The target is SdhE from Pseudomonadota, an assembly factor that helps attach FAD to succinate dehydrogenase. The site is mostly helical, with a short stretch of loop, and mixes charged and hydrophobic side chains.

Target sequence: MSMTDKTESSGAVSDPSPASRAPSRLRWRCRRGMRELDVLLERYLQERYPSAAAAEQQAFEALLDLPDPQLFAYLMRRESPADPEWIHVIDKLTNVDH

The binder is an antibody Fv whose heavy chain (HC) and light chain (LC) start as: VH: EVQLVQSGAEVKKPGASVKVSCKASGYTIDYHIMHWVRQAPGQGLEWIGYILPAFSLPTYRRKFQGRVTMTADTSTSTVYMELSSLRSEDTAVYYCARMAWGYNEEDGDYWGQGTLVTVSS VL: DVQVTQSPSSLSASVGDRVTITCRSSQSIDEDDDYATMSWYLHKPGKAPQLLIYETSTRYSGVPDRFSGSGSGTDFTLTISSLQPEDFATYYCQQDTLYNSTFGQGTKVEIK

Modelled complex:
């Protein structure tokens, strides 16, 4: 018997920070120490992530697990992932509106 | 050896535009943010904005939004800054710079020689 | 907009003096995350600015040991432990974030 735990743990947190803060744990994961990546990731997180569909949000979070060289290779279109949702997120990260 | 070489000095009238170039050598500009900074006579350094060349993605200080346009031509390793609707207070030395934080783990801080832009009637 | 206030605006000193320059940033960016970083530049007339300190306290390559940086929160300090003839210049702090960068107004260090 396998137990699938999809419990989102938003945890009713009374955050003392201003309401304008990006999602806290996700913002931390966007901080890679390479300014070029940090700019693209943080811009997406602030401008698109809050209104993105759940599948897009999950794809973005999965992309954050990649090593920086692989993520950058996708962003520069040197490589293409197989997952269509990853491709969609990469298009949004590079600010391609078509 | 990284070098940033800027275009020569310019004299402009109020209301004109100026486009300053910054040609990079010794590295591939695609992977490194390029900043623009100016210094008016008797004043301190003022950051204008930056561009992320690989994605043609600029960010401008709010003061300059609507008057500044930054572009990059990665095939010629050149970044441009265009400032429109010039005023006398835009008289300054304009610098391009690659600052210590960048793509590679051993980043350096590199500045162009500066371009004097004089705006006078 | 972020404001960065340097003090003093100018000072006169002799070779061998200890010099301390401070920067105070506004509350608008430092309290919200760890993206903010403080750097220090030296600038001489007719030359491009030269990086001295980045990430608050890390000396840039080739910068002599007499230069040190410290600070946290909103208050940051550049110290020159023993001023040398080549150190007479204008010094700028720079608060840098992902989307913005602000220089202090500068501190001119002049020979007494």
């Amino acid at each position: 018997m396998s137990m699938t735990d999809k419990t989102e743990s938003s945890g009713a947190v009374s955050d003392p920070s201003p309401a304008s803060r990006a999602p806290s744990r996700l913002r931390w994961r966007c901080r890679r120490g390479m300014r070029e990546l940090d700019v693209l990731l943080e811009r997406y997180l602030q401008e698109r992530y809050p209104s993105a569909a759940a599948a897009e949000q999950q794809a973005f979070e999965a992309l954050l697990d990649l090593p920086d060289p692989q993520l950058f290779a996708y962003l520069m279109r040197r490589e293409s992932p197989a997952d269509p949702e990853w491709i969609h997120v990469i298009d949004k990260l590079t600010n391609v509106d078509h | 050896e990284v070098q940033l070489v800027q275009s020569g000095a310019e004299v402009k009238k109020p209301g004109a535009s100026v486009k300053v170039s910054c040609k990079a050598s010794g590295y591939t500009i695609d992977y490194h943010i390029m900043h623009w900074v100016r210094q008016a006579p008797g004043q301190g350094l003022e950051w204008i904005g930056y561009i992320l060349p690989a994605f043609s993605l600029p960010t401008y200080r709010r003061k300059f939004q609507g008057r500044v346009t930054m572009t990059a031509d990665t095939s010629t390793s050149t970044v441009y800054m265009e400032l429109s609707s010039l005023r006398s207070e835009d008289t300054a030395v304009y610098y391009c710079a690659r600052m210590a934080w960048g793509y590679n783990e051993e980043d350096g801080d590199y500045w162009g020689q500066g371009t004097l832009v004089t705006v006078s009637s | 907009d972020v404001q960065v206030t340097q003090s003093p605006s100018s000072l006169s000193a002799s070779v061998g003096d200890r010099v301390t320059i401070t920067c105070r940033s506004s509350q608008s960016i430092d309290e919200d995350d760890d993206y903010a970083t403080m750097s220090w530049y030296l600038h001489k007339p007719g030359k491009a600015p030269q990086l001295l300190i980045y990430e608050t306290s890390t000396r840039y390559s080739g910068v002599p040991d007499r230069f040190s940086g410290s600070g946290s929160g909103t208050d940051f300090t550049l110290t020159i432990s023993s001023l040398q003839p080549e150190d007479f210049a204008t010094y700028y702090c720079q608060q840098d974030t992902l989307y913005n960068s602000t220089f202090g107004q500068g501190t001119k260090v002049e020979i007494k």

Numbering is sequential along each chain, and residues without an HC or LC label belong to the target. All structures and binding changes are computed, not measured. Each step edits the best design so far, called the reference, and is compared with it.

Problem: What does LC D32I/L98D, in CDR-L1 and CDR-L3, do to the starting design?

Solution: It is computed to be unfavorable and is dropped. LC Asp32 has no steady contact, whereas LC Leu98 rests against Asp38, Val39 and Glu42. An aspartate there would plausibly be repelled by both acids, but the variant cannot be placed reliably, so its contacts are unknown.

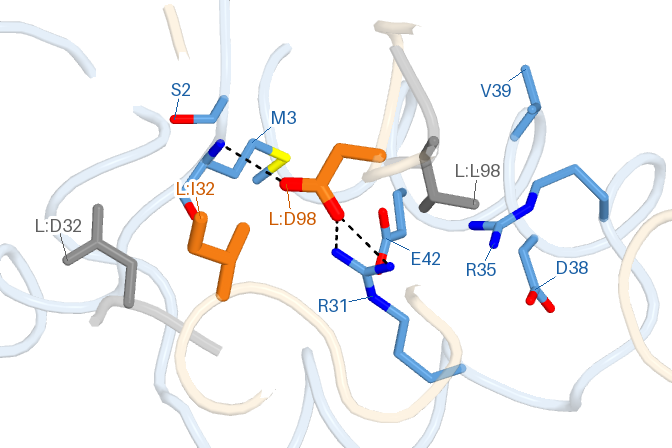
LC D32I/L98D with Arg31, Asp38, Val39 and Glu42, showing old side chains in gray, new ones in orange and target residues in blue. These views use one predicted model apiece and draw its polar contacts as dashes; the discussion ignores those that don't recur across predictions.

Problem: How does LC Y35N/L98D fare in the same two loops?

Solution: It is expected to reduce affinity, so the start remains the reference. Besides the leucine, it removes the ring of LC Tyr35, which lies against Arg31 and Asp38. The new binding geometry is uncertain, and either edit could be responsible.

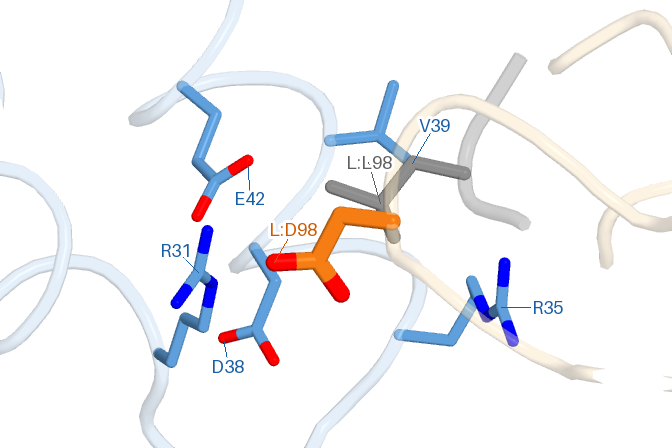
LC L98D with Arg31, Arg35, Asp38, Val39 and Glu42.

Problem: What happens when LC T97W/L98Y puts two aromatic rings in CDR-L3?

Solution: The pair is predicted to destabilize the complex and is set aside. In the reference, the backbone of LC Thr97 hydrogen-bonds to Arg35, beside the contacts of LC Leu98. Bulky rings may crowd this arrangement, though there is no dependable pose to confirm it.

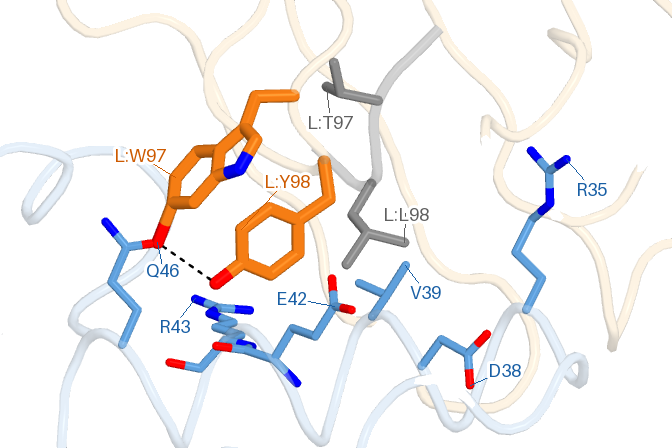
LC T97W/L98Y with Arg35, Asp38, Val39 and Glu42.

Problem: What follows when HC Y31F removes a hydroxyl from CDR-H1?

Solution: The edit is expected to enhance affinity and enters the reference. HC Tyr31 touches Phe72, Met76 and Arg78, hydrogen-bonding to the last. HC Phe31 keeps the two hydrophobic partners and releases Arg78 as the binder shifts. A wholly nonpolar ring may suit this patch well enough to outweigh the lost bond.

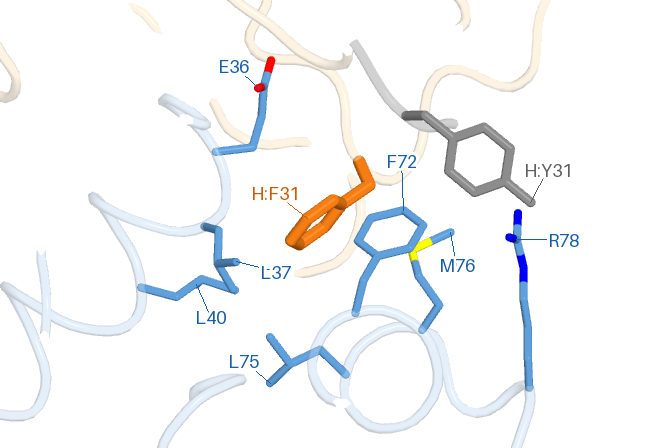
HC Y31F with Phe72, Met76 and Arg78.

Problem: How does HC L52W in CDR-H2, together with LC T97A, compare?

Solution: It is computed to be unfavorable and is not kept. HC Trp52 retains the leucine's contacts with Glu36 and Leu40 and reaches Met76, while LC Ala97 preserves the backbone bond to Arg35. The binder moves, gaining other contacts but separating HC Leu57 from Asn95. These contacts do not clearly explain the result.

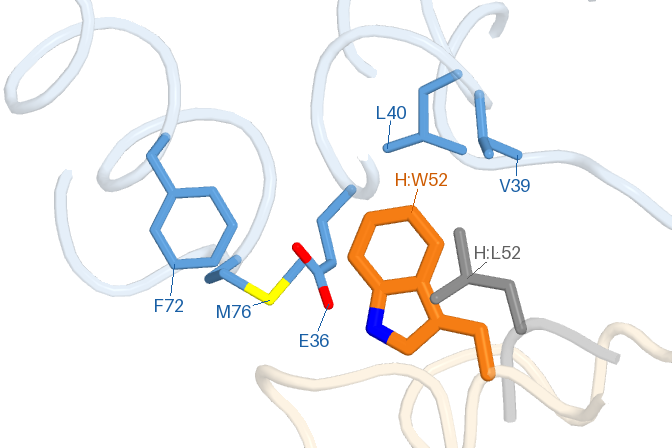
HC L52W with Glu36, Leu40 and Met76.

Problem: What comes of HC D30N with LC Y35R, one edit in each chain's first CDR?

Solution: Affinity is expected to fall, and the reference stands. HC position 30 has no lasting contact in either form. LC Arg35 still lies against Arg31 and adds a salt bridge to Asp38, but the pose changes, with LC Tyr99 losing Glu42 and HC Leu57 losing Asn95. The salt bridge apparently does not repay the lost packing.

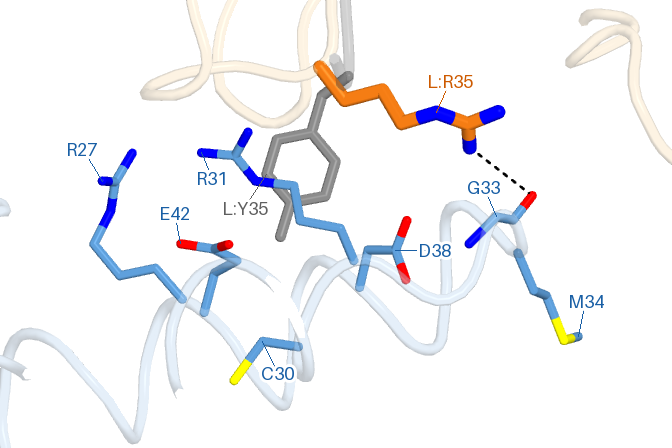
LC Y35R with Arg31, Asp38 and Glu42.

Problem: What if LC D32Y/D34Y replaces two CDR-L1 acids with tyrosines?

Solution: The pair is computed to be about neutral and is not carried forward. LC Tyr32 keeps the backbone bond to Arg31 that the aspartate makes in this reference, and adds contact with Trp28. LC position 34 has no steady partner before or after. The binder shifts and HC Phe31 reaches Met34, without evident benefit.

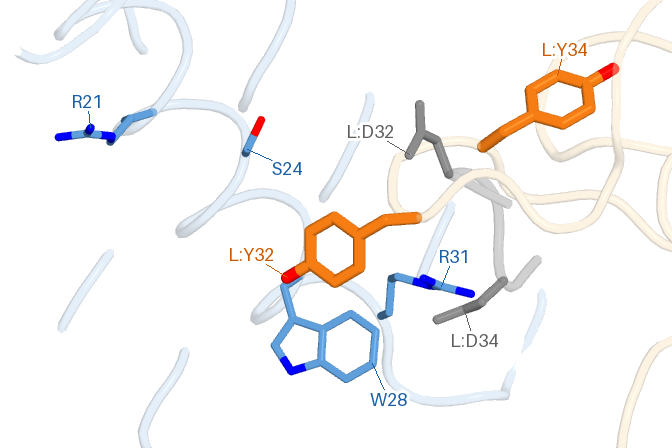
LC D32Y/D34Y with Trp28 and Arg31.

Problem: What is the effect of HC H32L in CDR-H1, paired with LC L98D?

Solution: It is predicted to destabilize the complex strongly and is discarded. HC His32 only grazes Glu36, so the likelier cause is trading LC Leu98 for an acid beside Asp38 and Glu42. The edits are not separated, however, and the variant's pose is unreliable.

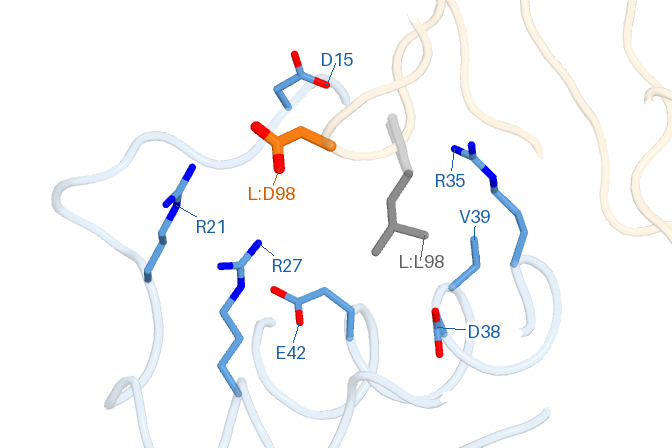
LC L98D, overlaid on the earlier design's pose, with Asp38, Val39 and Glu42.

Problem: How does the complex respond to HC P58T/W101Y, in CDR-H2 and CDR-H3?

Solution: The pair is predicted to stabilize it, giving a new reference. HC Trp101 touches only Arg35, whereas HC Tyr101 lies along Gly33, Met34 and Arg35 and hydrogen-bonds to Asp38. HC position 58 goes from brushing Arg43 to brushing Ala12 and Val13. The tyrosine's smaller ring and hydroxyl offer a plausible explanation, though neither edit is tested alone.

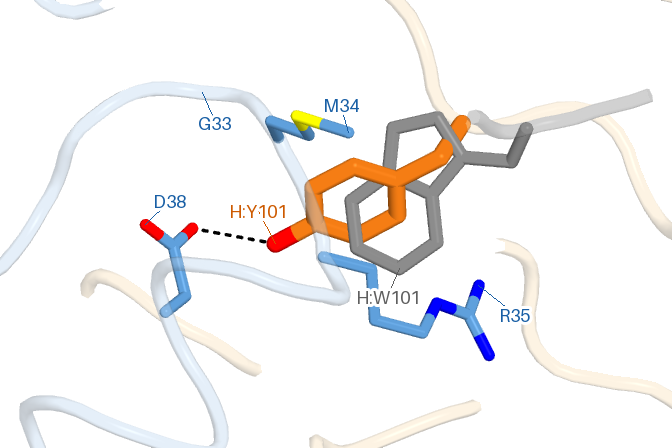
HC W101Y with Gly33, Met34, Arg35 and Asp38.

Problem: What does LC D34Q/Y99F do by removing a charge from CDR-L1 and a hydroxyl from CDR-L3?

Solution: It is computed to be favorable, and both edits are kept. LC position 34, which by now bonds to Arg31 through its backbone, retains that bond but loses its packing there. LC Tyr99 touches Pro16 and Glu42 and bonds to the backbone of Arg43, while LC Phe99 settles against Val39, Glu42 and Arg43, probably using their nonpolar carbons. Elsewhere, HC Ala100 gains a backbone bond to Arg35 and HC Tyr101 presses on Asp38, as LC Tyr35 releases Asp38 and Glu42.

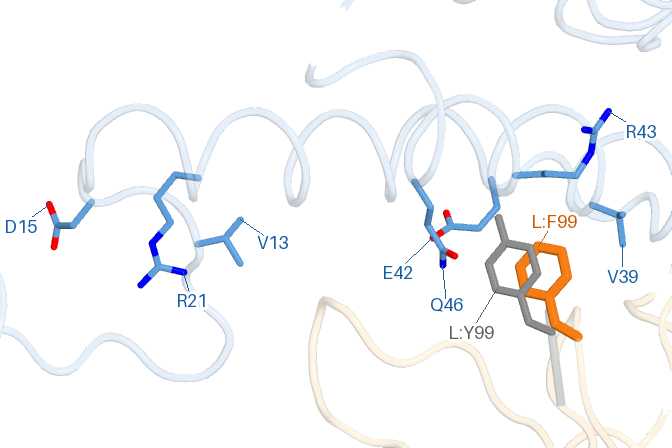
LC Y99F with Val39, Glu42 and Arg43.

Problem: What happens when LC L98R brings a positive charge to CDR-L3?

Solution: It is expected to reduce affinity sharply, so the leucine stays. LC Arg98 forms a salt bridge with Glu42 but gives up Asp38 and Val39 and comes close to Arg27 and Arg31. LC Gln34 also loses its bond to Arg31. Lost packing and repulsion between arginines probably outweigh the new ion pair.

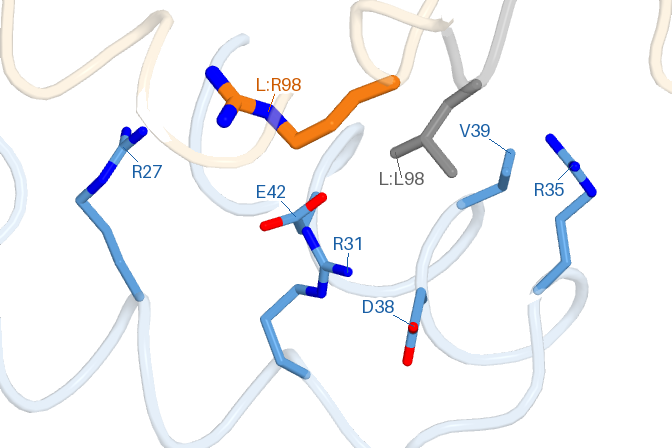
LC L98R with Arg27, Arg31, Asp38, Val39 and Glu42.

Problem: How does HC N104S, a smaller polar residue in CDR-H3, compare?

Solution: Predicted affinity is essentially unchanged, and the reference holds. Neither side chain engages the target steadily, which probably explains the tolerance. The bond from LC Gln34 to Arg31 disappears here too, suggesting that it contributes little.

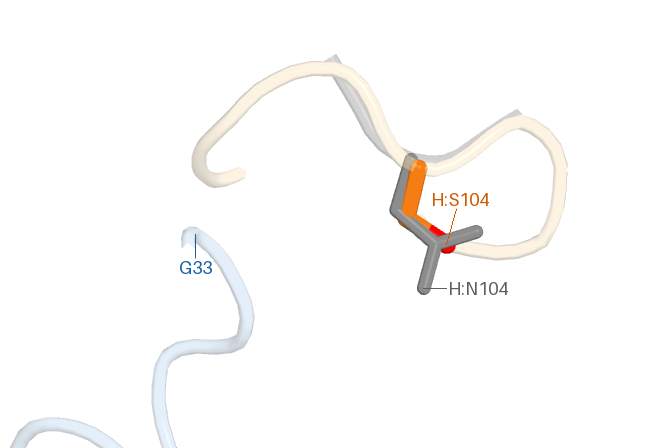
HC N104S with Gly33.

Problem: What results from HC Y50N in CDR-H2, combined with LC L98E?

Solution: The combination is computed to be highly unfavorable and is rejected. HC Tyr50 and LC Leu98 both cover Val39, and neither replacement does. LC Glu98 also sits against the like charge of Glu42, and the backbone bonds from HC Ala100 and LC Gln34 vanish. Both uncovering the valine and pairing two acids may contribute.

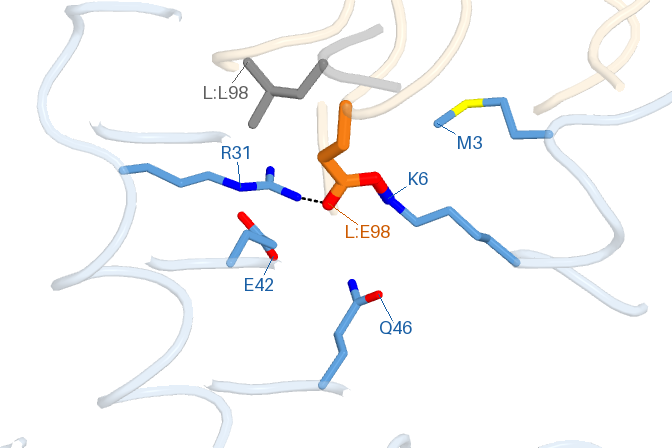
LC L98E, with the old binder overlaid on the new pose, alongside Arg31, Glu42 and Gln46.

Problem: Where does HC I33F in CDR-H1, with LC D32I, leave the design?

Solution: The complex is predicted to be greatly destabilized, and neither edit is kept. HC Phe33 touches Arg35, Glu36 and Val39 as the isoleucine does, but loses the backbone bond to Glu36. The binder shifts, making some new contacts while parting HC Leu52 from Leu40, HC Ala100 from Arg35 and HC Tyr101 from Gly33. LC position 32 loses only a faint contact with Arg27, so the ring's bulk is the likelier cause.

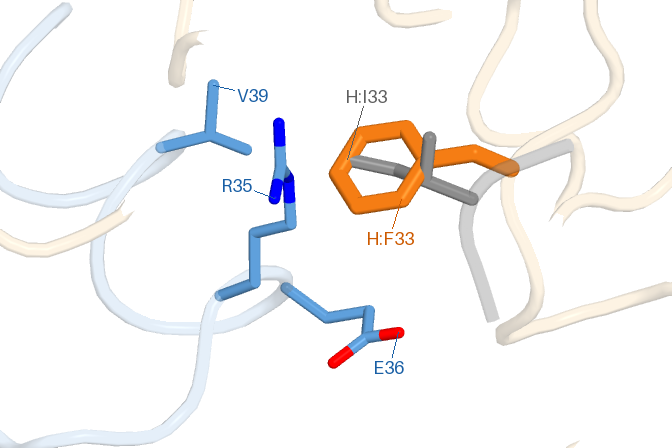
HC I33F with Arg35, Glu36 and Val39.

Problem: What about HC Y101M together with LC Q34Y?

Solution: The pair is expected to reduce affinity and is dropped. HC Met101 holds only Arg35, giving up the tyrosine's contacts with Gly33, Met34 and Asp38, including the hydrogen bond. LC Tyr34 merely skims Arg31, with no backbone bond. HC Ile33 loses Val39 and HC Ala100 loses Arg35, consistent with HC Tyr101 helping to seat its neighbors.

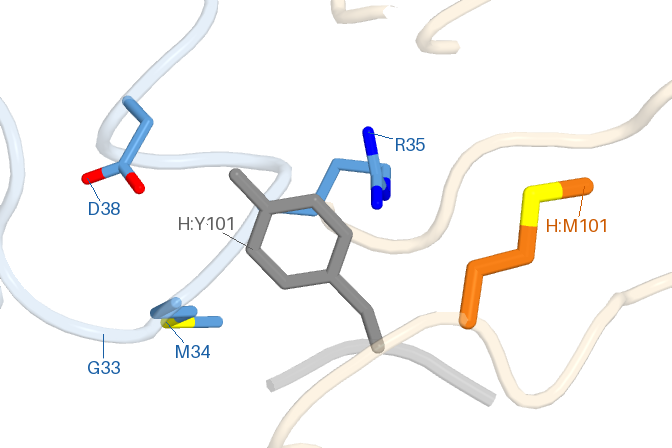
HC Y101M with Gly33, Met34, Arg35 and Asp38.

Problem: What if HC Y50L and LC F99L exchange two rings for leucines?

Solution: The exchange is computed to be unfavorable, leaving the reference in place. HC Leu50 has no steady contact, and LC Leu99 keeps Glu42 and Arg43, but both lose Val39. As the binder shifts, HC Leu57 reaches Val39, HC Phe55 gains Phe72 and Leu75, and HC Phe31 loses Phe72. The leucines may be too short to stand in for the rings.

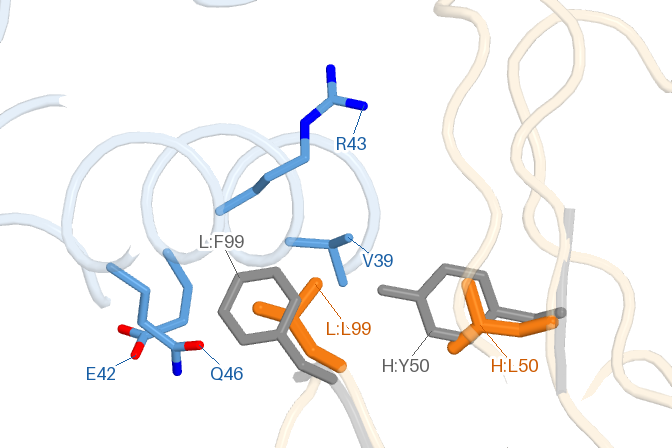
HC Y50L and LC F99L, with the old binder overlaid on the new pose, alongside Val39, Glu42 and Arg43.

The best design carries HC Y31F/P58T/W101Y and LC D34Q/Y99F. It is computed to be far more favorable than the start, with a confidently modelled interface.

Final sequence: VH: EVQLVQSGAEVKKPGASVKVSCKASGYTIDFHIMHWVRQAPGQGLEWIGYILPAFSLTTYRRKFQGRVTMTADTSTSTVYMELSSLRSEDTAVYYCARMAYGYNEEDGDYWGQGTLVTVSS VL: DVQVTQSPSSLSASVGDRVTITCRSSQSIDEDDQYATMSWYLHKPGKAPQLLIYETSTRYSGVPDRFSGSGSGTDFTLTISSLQPEDFATYYCQQDTLFNSTFGQGTKVEIK

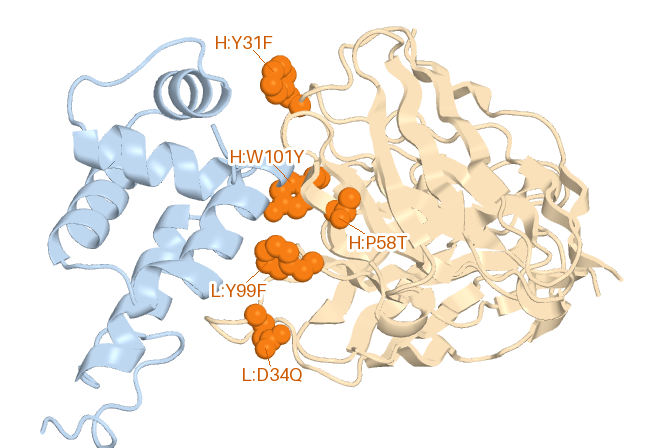
The whole final complex, with the target pale blue, the binder pale orange and side chains that differ from the start as orange spheres.

For this target, the predictions favor close, largely nonpolar packing around Val39, despite the surrounding charges. That means leucine at LC 98, isoleucine at HC 33, and aromatic rings at HC 50 and LC 99. They also favor phenylalanine at HC 31 against Phe72 and Met76, and tyrosine at HC 101, where it can lie along Gly33 to Arg35 and bond to Asp38. Only the preferences at HC 31 and LC 98 are supported by single edits; the others are inferred from pairs.

In the modelled interface, HC Leu52 and HC Phe55 also cover Leu40, HC Leu57 meets Arg43, LC Tyr35 rests on Arg31, and LC Asp96 forms a salt bridge with Arg35. The predictions argue against either charge at LC 98, extra bulk at HC 33 or HC 52, smaller replacements for the rings around Val39, and salt bridges gained at the expense of existing packing.